Mutations in a minibinder against a Flavobacterium JAB domain protein

The target was a JAB domain-containing protein from an unclassified Flavobacterium.

Target sequence: MNVLAEIKVSYNREGMEREKITSCRIAYNIILDNWNKDTLELQEEFKVLLLDRGNKVLGIYPLSKGGLSGTVVDVKLLFAVSLKCNSSCIIICHNHPSGNLAPSDADIKLTEKIIKCAELLDIEMIDHLIITKNGFYSFTNSRAFLNESMKLNRCKKE

Starting binder: QEFSIPDMSDKLKLDGYDVELQIEPLGKDTARAIVTYTSIDDEDDVQTRIYEIDLKTKTTTLIGQ

Folding the sequences together gives this model.
Amino acid sequence: MNVLAEIKVSYNREGMEREKITSCRIAYNIILDNWNKDTLELQEEFKVLLLDRGNKVLGIYPLSKGGLSGTVVDVKLLFAVSLKCNSSCIIICHNHPSGNLAPSDADIKLTEKIIKCAELLDIEMIDHLIITKNGFYSFTNSRAFLNESMKLNRCKKE
Amino acid sequence: QEFSIPDMSDKLKLDGYDVELQIEPLGKDTARAIVTYTSIDDEDDVQTRIYEIDLKTKTTTLIGQ
Repeated sequence: MNVLAEIKVSYNREGMEREKITSCRIAYNIILDNWNKDTLELQEEFKVLLLDRGNKVLGIYPLSKGGLSGTVVDVKLLFAVSLKCNSSCIIICHNHPSGNLAPSDADIKLTEKIIKCAELLDIEMIDHLIITKNGFYSFTNSRAFLNESMKLNRCKKE
Repeated sequence: QEFSIPDMSDKLKLDGYDVELQIEPLGKDTARAIVTYTSIDDEDDVQTRIYEIDLKTKTTTLIGQ
């Protein structure tokens, strides 16, 4: 017997709806507070933080769960959720169970792909955050891996 | 392009602080890692460590605080 999957999108309506992202550190704190601490150091998980035009949080959606050394992200699902929630801005994030904050080549390539897709869909890609329980790496604040043509906007009001 | 940062996990935590890692390229085989520690209890308590990374030998060297 086959049952068609149901896709649901939800978010924390009260606390999250009132929070405004004005810095990468604020984004990190929100993301960490909404992360399962039991899995943070166990498995790689990828999520999207959905924002309105004023950079206020609409919600956090889990995109994938993977093994200890990598994960597969469905970019179609990411943007389907973003469009369904009428999101104007996104921050993507994932954890490194190892405690290392440096992006892998796969992280870089995925980030580039998502930037291009967001641009075509008129969705602002604010940042990609790699997190651990101790801190974060921001693709927007760090210039090592993206060239000038792939500039990300900093977490800002517009 | 092949880019591999050595493991810095031992530098990416400090009790009572949140950590931000930034990486800046300096050349083909070198990069700068900037590690910023901000106290969880006091956002004005900020410490910074700067490391030079040799991407060829995969070594890190503290060069500033």

All structures and outcomes here were computed by prediction, not measured in an assay.

The first step made D18S, E20I and Q22M in the binder's first strand. E20 had packed on target F136 and hydrogen-bonded to N141, while D18 and Q22 only grazed the target. The predicted interface was far less stable, with no reliable pose. Isoleucine cannot make glutamate's side-chain hydrogen bond, which may have contributed.

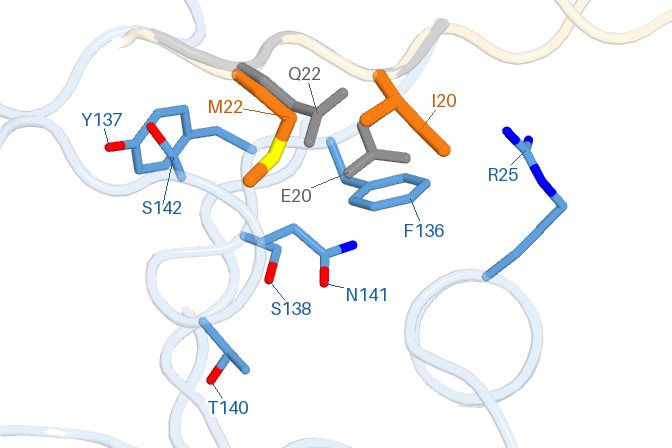
E20I and Q22M overlaid on the earlier pose near target F136, N141 and S142, with old side chains gray, new ones orange and target residues blue. Dashes in these pictures mark polar contacts in a single prediction; the discussion ignores those that don't recur across predictions.

Next came F3Y, S9Y and E20Y. F3 had rested on target F145, S9 had brushed the target's S98–N100 loop, and E20 had bridged F136 and N141. The variant was predicted to perform far worse than the incumbent and could not be placed confidently. Any of the three larger side chains might have crowded the interface.

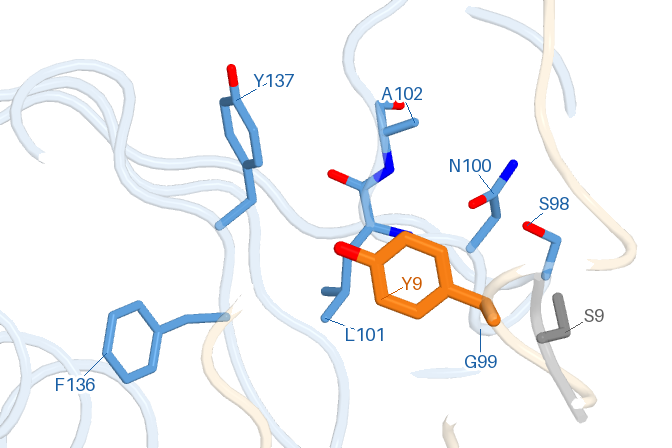
S9Y beside target S98, G99 and N100.

Y17I, E20Q and L21Q followed. Y17 had skimmed target N134, E20 had bonded to N141, and L21 had packed against L101, A102 and Y137. The mutations greatly destabilized the modelled complex, leaving no clear binding mode. Glutamine removed the charge at position 20 and brought a polar group to a hydrophobic patch at 21, and either could have been costly.

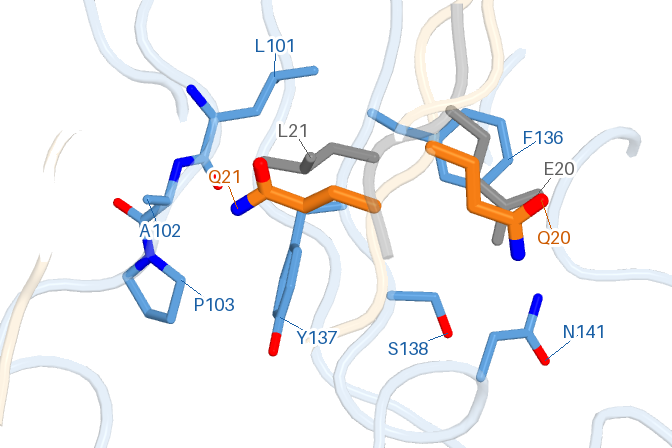
L21Q and E20Q near target L101, F136, Y137 and N141.

The fourth step combined S9A, E20M and Q22K. Of the old residues, only E20 had made firm contacts, with target F136 and N141. This was a much weaker predicted hit than the incumbent, and its position was unresolved. Methionine kept a long side chain but lacked the carboxylate, suggesting that reach alone was insufficient.

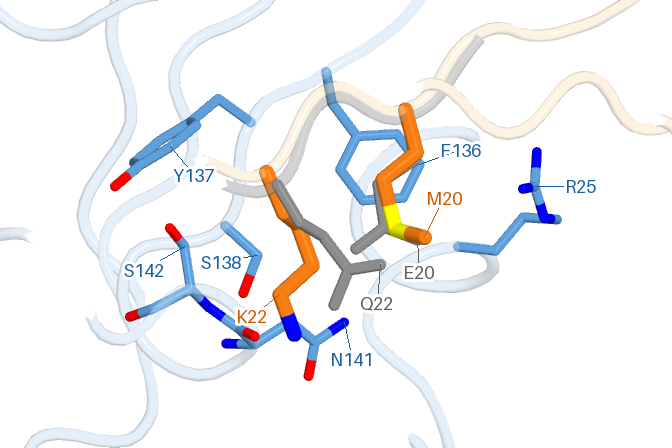
E20M and Q22K near target F136, N141 and S142.

F3L, D7A and L12N altered the binder's N-terminal loop, where F3 had lain on target F145, D7 had grazed N100, and L12 had packed on N100 and L101. Binding was expected to persist about unchanged, and the incumbent stayed. L3 packed on target A102 and made a backbone hydrogen bond to N100, while A7 and N12 had no steady contact. Binder I5 and K13 lost their packing, but E2 bonded to target N100, L14 bonded through its backbone to N134, and V19 packed on L101. The loop apparently traded one set of contacts for another.

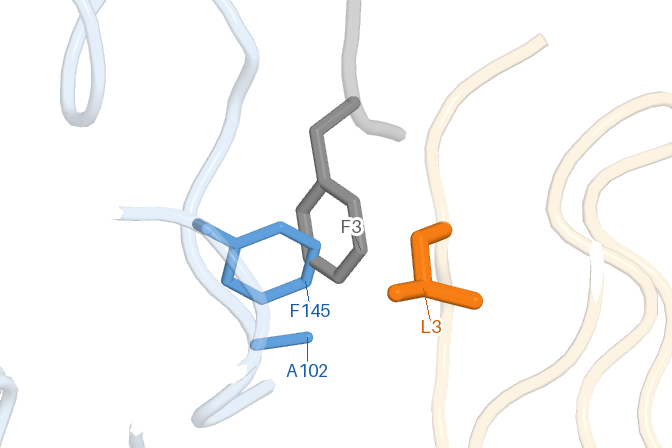
F3L with target A102 and F145, the old binder overlaid on the new pose.

The sixth step introduced I5M, L21M and E24K. I5 had packed on target A102, L21 on L101, A102 and Y137, and E24 had just reached A144. The modelled interface was much less stable, with no dependable pose. Methionine is hydrophobic too, so the loss may have reflected shape, or else the charge reversal at 24.

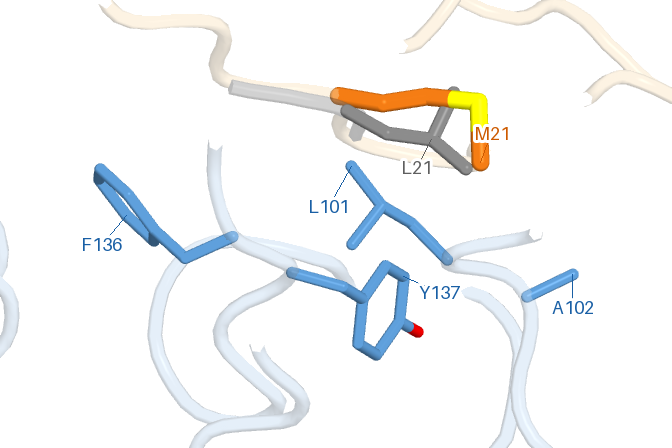
L21M among target L101, A102 and Y137.

K13Q, V19I and I23F came next. K13 had leaned on target N134, V19 had paired its backbone with N134 and F136, and I23 had packed on Y137, A144 and F145. The variant fared far worse than the incumbent in prediction and lacked a convincing placement. Extra bulk at 19 or 23 may have disturbed the strand's fit.

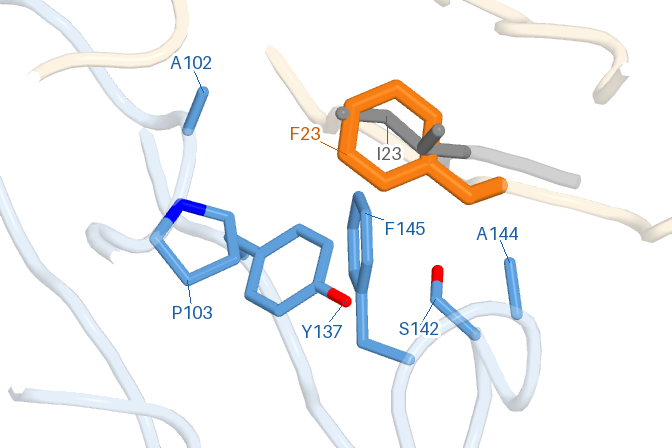
I23F near target Y137, A144 and F145.

The eighth step tried K13Q, E20L and E24K, replacing residues that had met target N134, F136 and N141, and marginally A144, respectively. The computed complex was strongly destabilized and its geometry uncertain. Leucine might cover the target's F136 ring, but its side chain could not bond to N141.

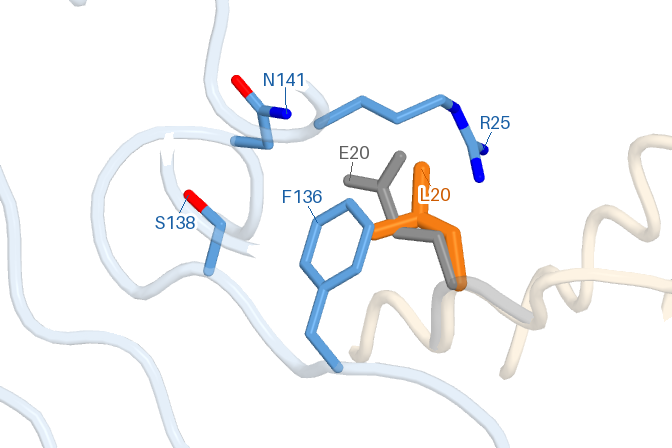
E20L near target F136 and N141.

L12H, D18L and E20R were then applied. L12 had packed on target N100 and L101, D18 had lain loosely by R25, Y28, N29 and N134, and E20 had bonded to N141. The predicted hit was far weaker, with no trustworthy pose. Arginine reversed a charge not far from target R25, so repulsion was one possibility.

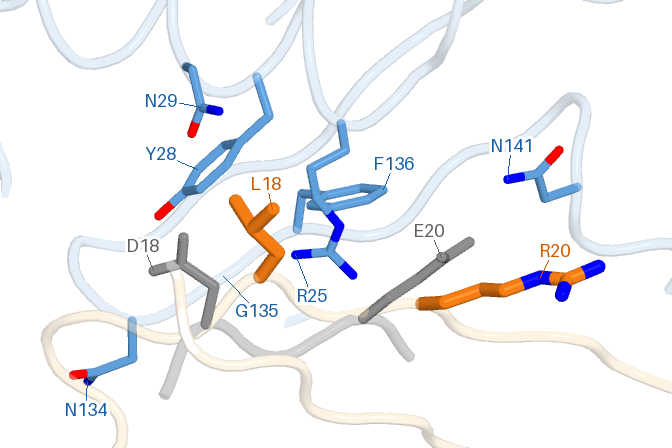
E20R and D18L near target R25, Y28, F136 and N141.

The tenth step made M8Y, Y17H and E20R. M8 and Y17 had only skimmed target N100 and N134, whereas E20 had engaged F136 and N141. Contact was expected to weaken sharply, and no clear pose emerged. E20R, shared with the previous step, was the likeliest cause, though it was never tested alone.

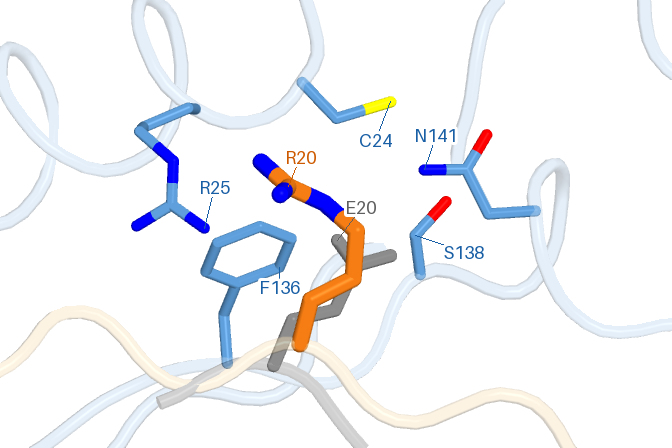
E20R near target R25, F136 and N141.

D18N, L21T and I23M followed. D18 had made little contact, but L21 and I23 had both packed on target Y137 and bonded to the target through their backbones. The interface was predicted to be far less stable, and the binder's placement was unreliable. The smaller, more polar threonine may have left the hydrophobic patch poorly covered.

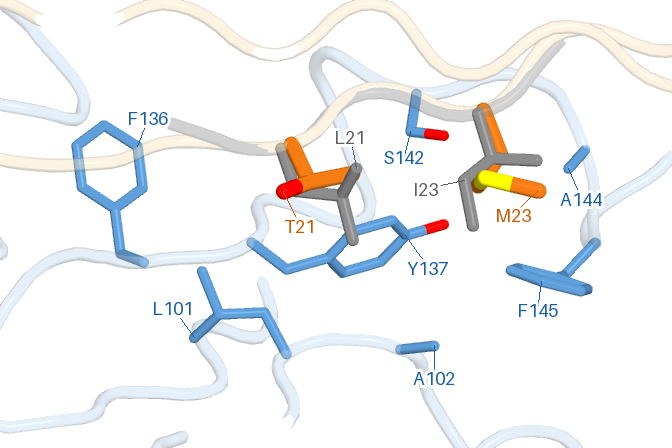
I23M and L21T around target L101, Y137 and F145.

The twelfth step combined L12T, D18F and V19A. L12 had rested on target N100 and L101, D18 had grazed R25 and Y28, and V19 had paired with the target's backbone. The variant's predicted performance was worse than the incumbent's, and the pose shifted. F18 packed on target R25, Y28, G135 and F136, A19 kept the backbone bonds, and T12 lost steady contact. Binder I5 and K13 also let go, while F3 gained a backbone bond to target N100 and M8 packed on L101. The ring's new contacts apparently did not offset the other changes.

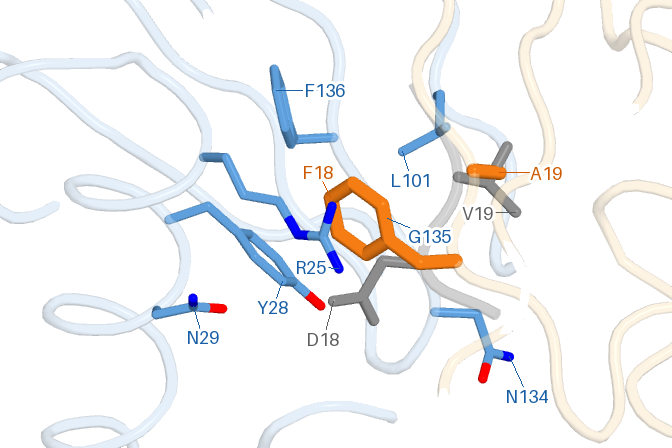
D18F and V19A near target R25, Y28, N134 and F136.

Next were S4E, D18V and I23L. S4 had no steady contact, D18 had sat loosely by target Y28, and I23 had packed on Y137, A144 and F145. The mutations greatly stabilized the predicted complex, and this variant became the incumbent. V18 packed on target Y28 and F136, while E4 stayed clear. L23 kept its packing on target Y137 and its backbone bond to S142, and its backbone pairing moved from R143 to A144. Valine favors strands and probably suited the two aromatic rings better than aspartate, though no mutation was isolated.

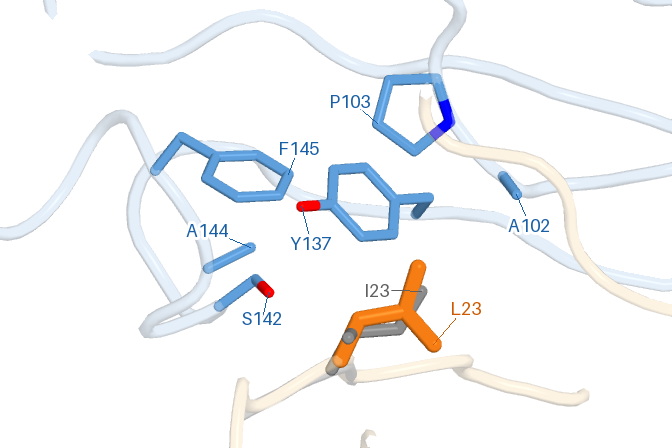
I23L near target Y137, S142, A144 and F145.

On that background came V18L, E20D and L23D. V18 had packed on target Y28 and F136, E20 had bonded to N141, and L23 had lain on Y137. This was a far weaker predicted hit than the new incumbent, without a credible pose. Aspartate may have been too short at 20 or too polar at 23, and leucine may have fitted 18 less well.

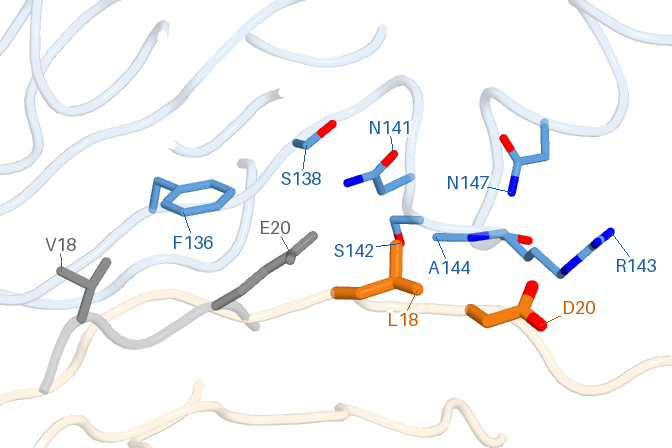
V18L and E20D, with target F136, S138 and N141.

The fifteenth step made E20K, L21I and T38A. E20 had bonded to target N141, L21 had packed on L101, A102 and Y137, and T38, in the binder's second strand, had packed on and hydrogen-bonded to target R25. Binding was expected to weaken greatly, and the pose was undetermined. Charge reversal at 20 and altered branching at 21 were both plausible causes.

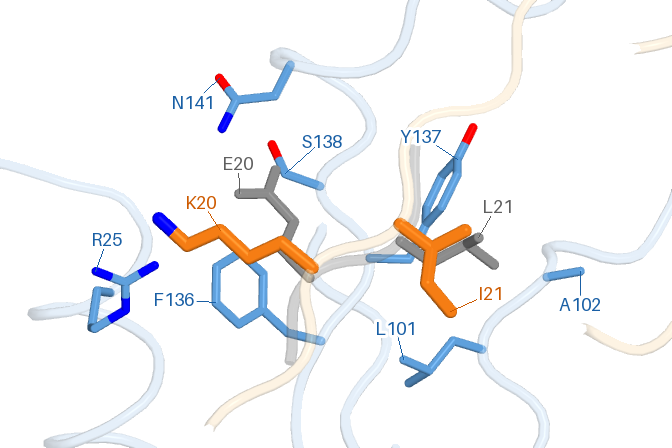
L21I and E20K near target L101, F136, Y137 and N141.

L12K, L23E and P25N replaced binder residues that had packed on target L101, Y137 and A144, respectively. The modelled interface was far less stable and had no well-defined arrangement. Three nonpolar contacts had become charged or polar, and glutamate beside the target's Y137 ring may have been especially unfavorable.

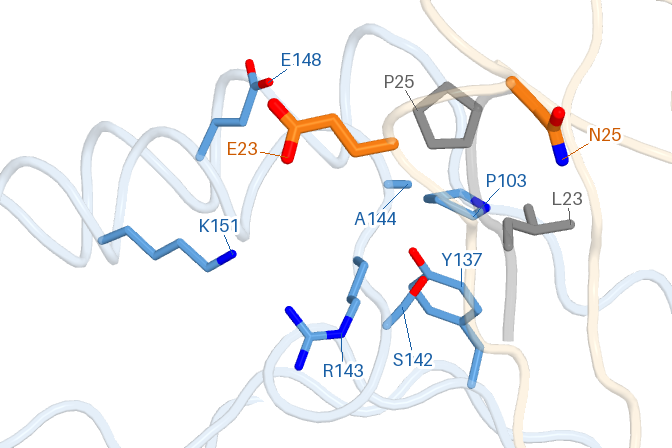
L23E and P25N near target Y137, R143 and A144.

Q1E, L12I and L21F came next. Q1 had brushed target D105, L12 had packed on L101, and L21 on L101, A102 and Y137. The variant was predicted to do much worse than the incumbent and could not be docked with confidence. Phenylalanine may have been too large for the space that leucine filled.

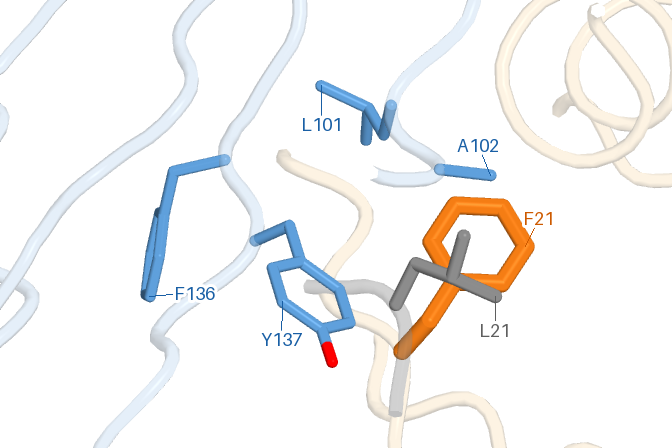
L21F among target L101, A102 and Y137.

The eighteenth step combined E2P, P25R and T38V. E2 had no steady contact, binder P25 had packed on target A144, and T38 had packed on and bonded to target R25. The predicted complex was stabilized, and the variant became the incumbent. Neither P2 nor the binder's new R25 held a steady contact, and V38 kept the packing on target R25 without the hydrogen bond. These contacts did not explain the gain, although valine may have steadied the second strand.

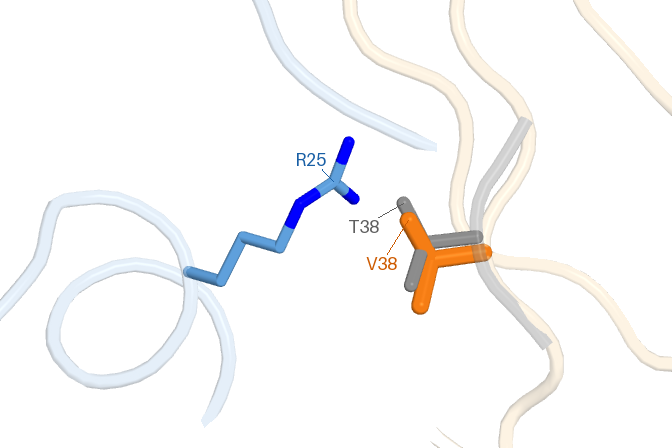
T38V beside target R25.

That variant was the best overall, carrying E2P, S4E, D18V, I23L, P25R and T38V. It had a confidently modelled interface and was predicted to bind far better than the start.

Final binder: QPFEIPDMSDKLKLDGYVVELQLERLGKDTARAIVTYVSIDDEDDVQTRIYEIDLKTKTTTLIGQ

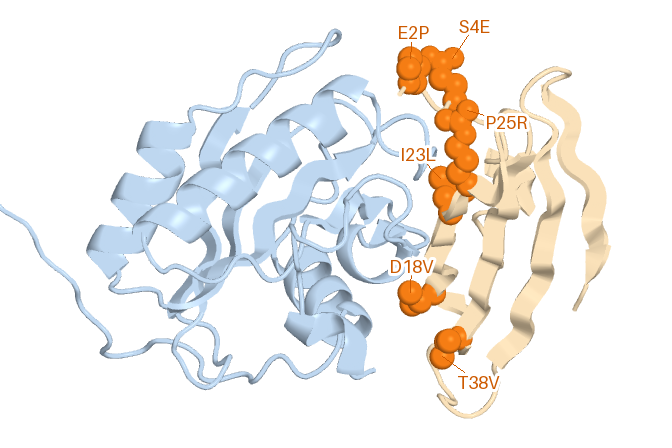
The final complex, with the target pale blue, the binder pale orange and side chains that differ from the start as orange spheres.

The predictions favored a binder strand running along the target's edge, with backbone bonds from V19 to target N134 and F136, from L21 to F136, and from L23 to S142. They favored a compact hydrophobic valine at 18 against target Y28 and F136, glutamate at 20 reaching N141, leucine at 21 on L101 and Y137, and leucine at 23 on Y137 and F145. Binder V38 added packing on target R25, where a hydrogen bond appeared dispensable. Loop residues F3, I5, L12 and K13 also touched the target, but their contacts could be exchanged in one variant at no predicted cost.

The predictions argued most strongly against replacing binder E20 or L21, since every variant that did so lost a reliable pose, even with conservative substitutions. Acidic or aromatic residues at 23, and side chains larger than valine at 18, also appeared only in variants predicted to be worse. Because mutations always came in threes, these preferences remained inferences from combinations.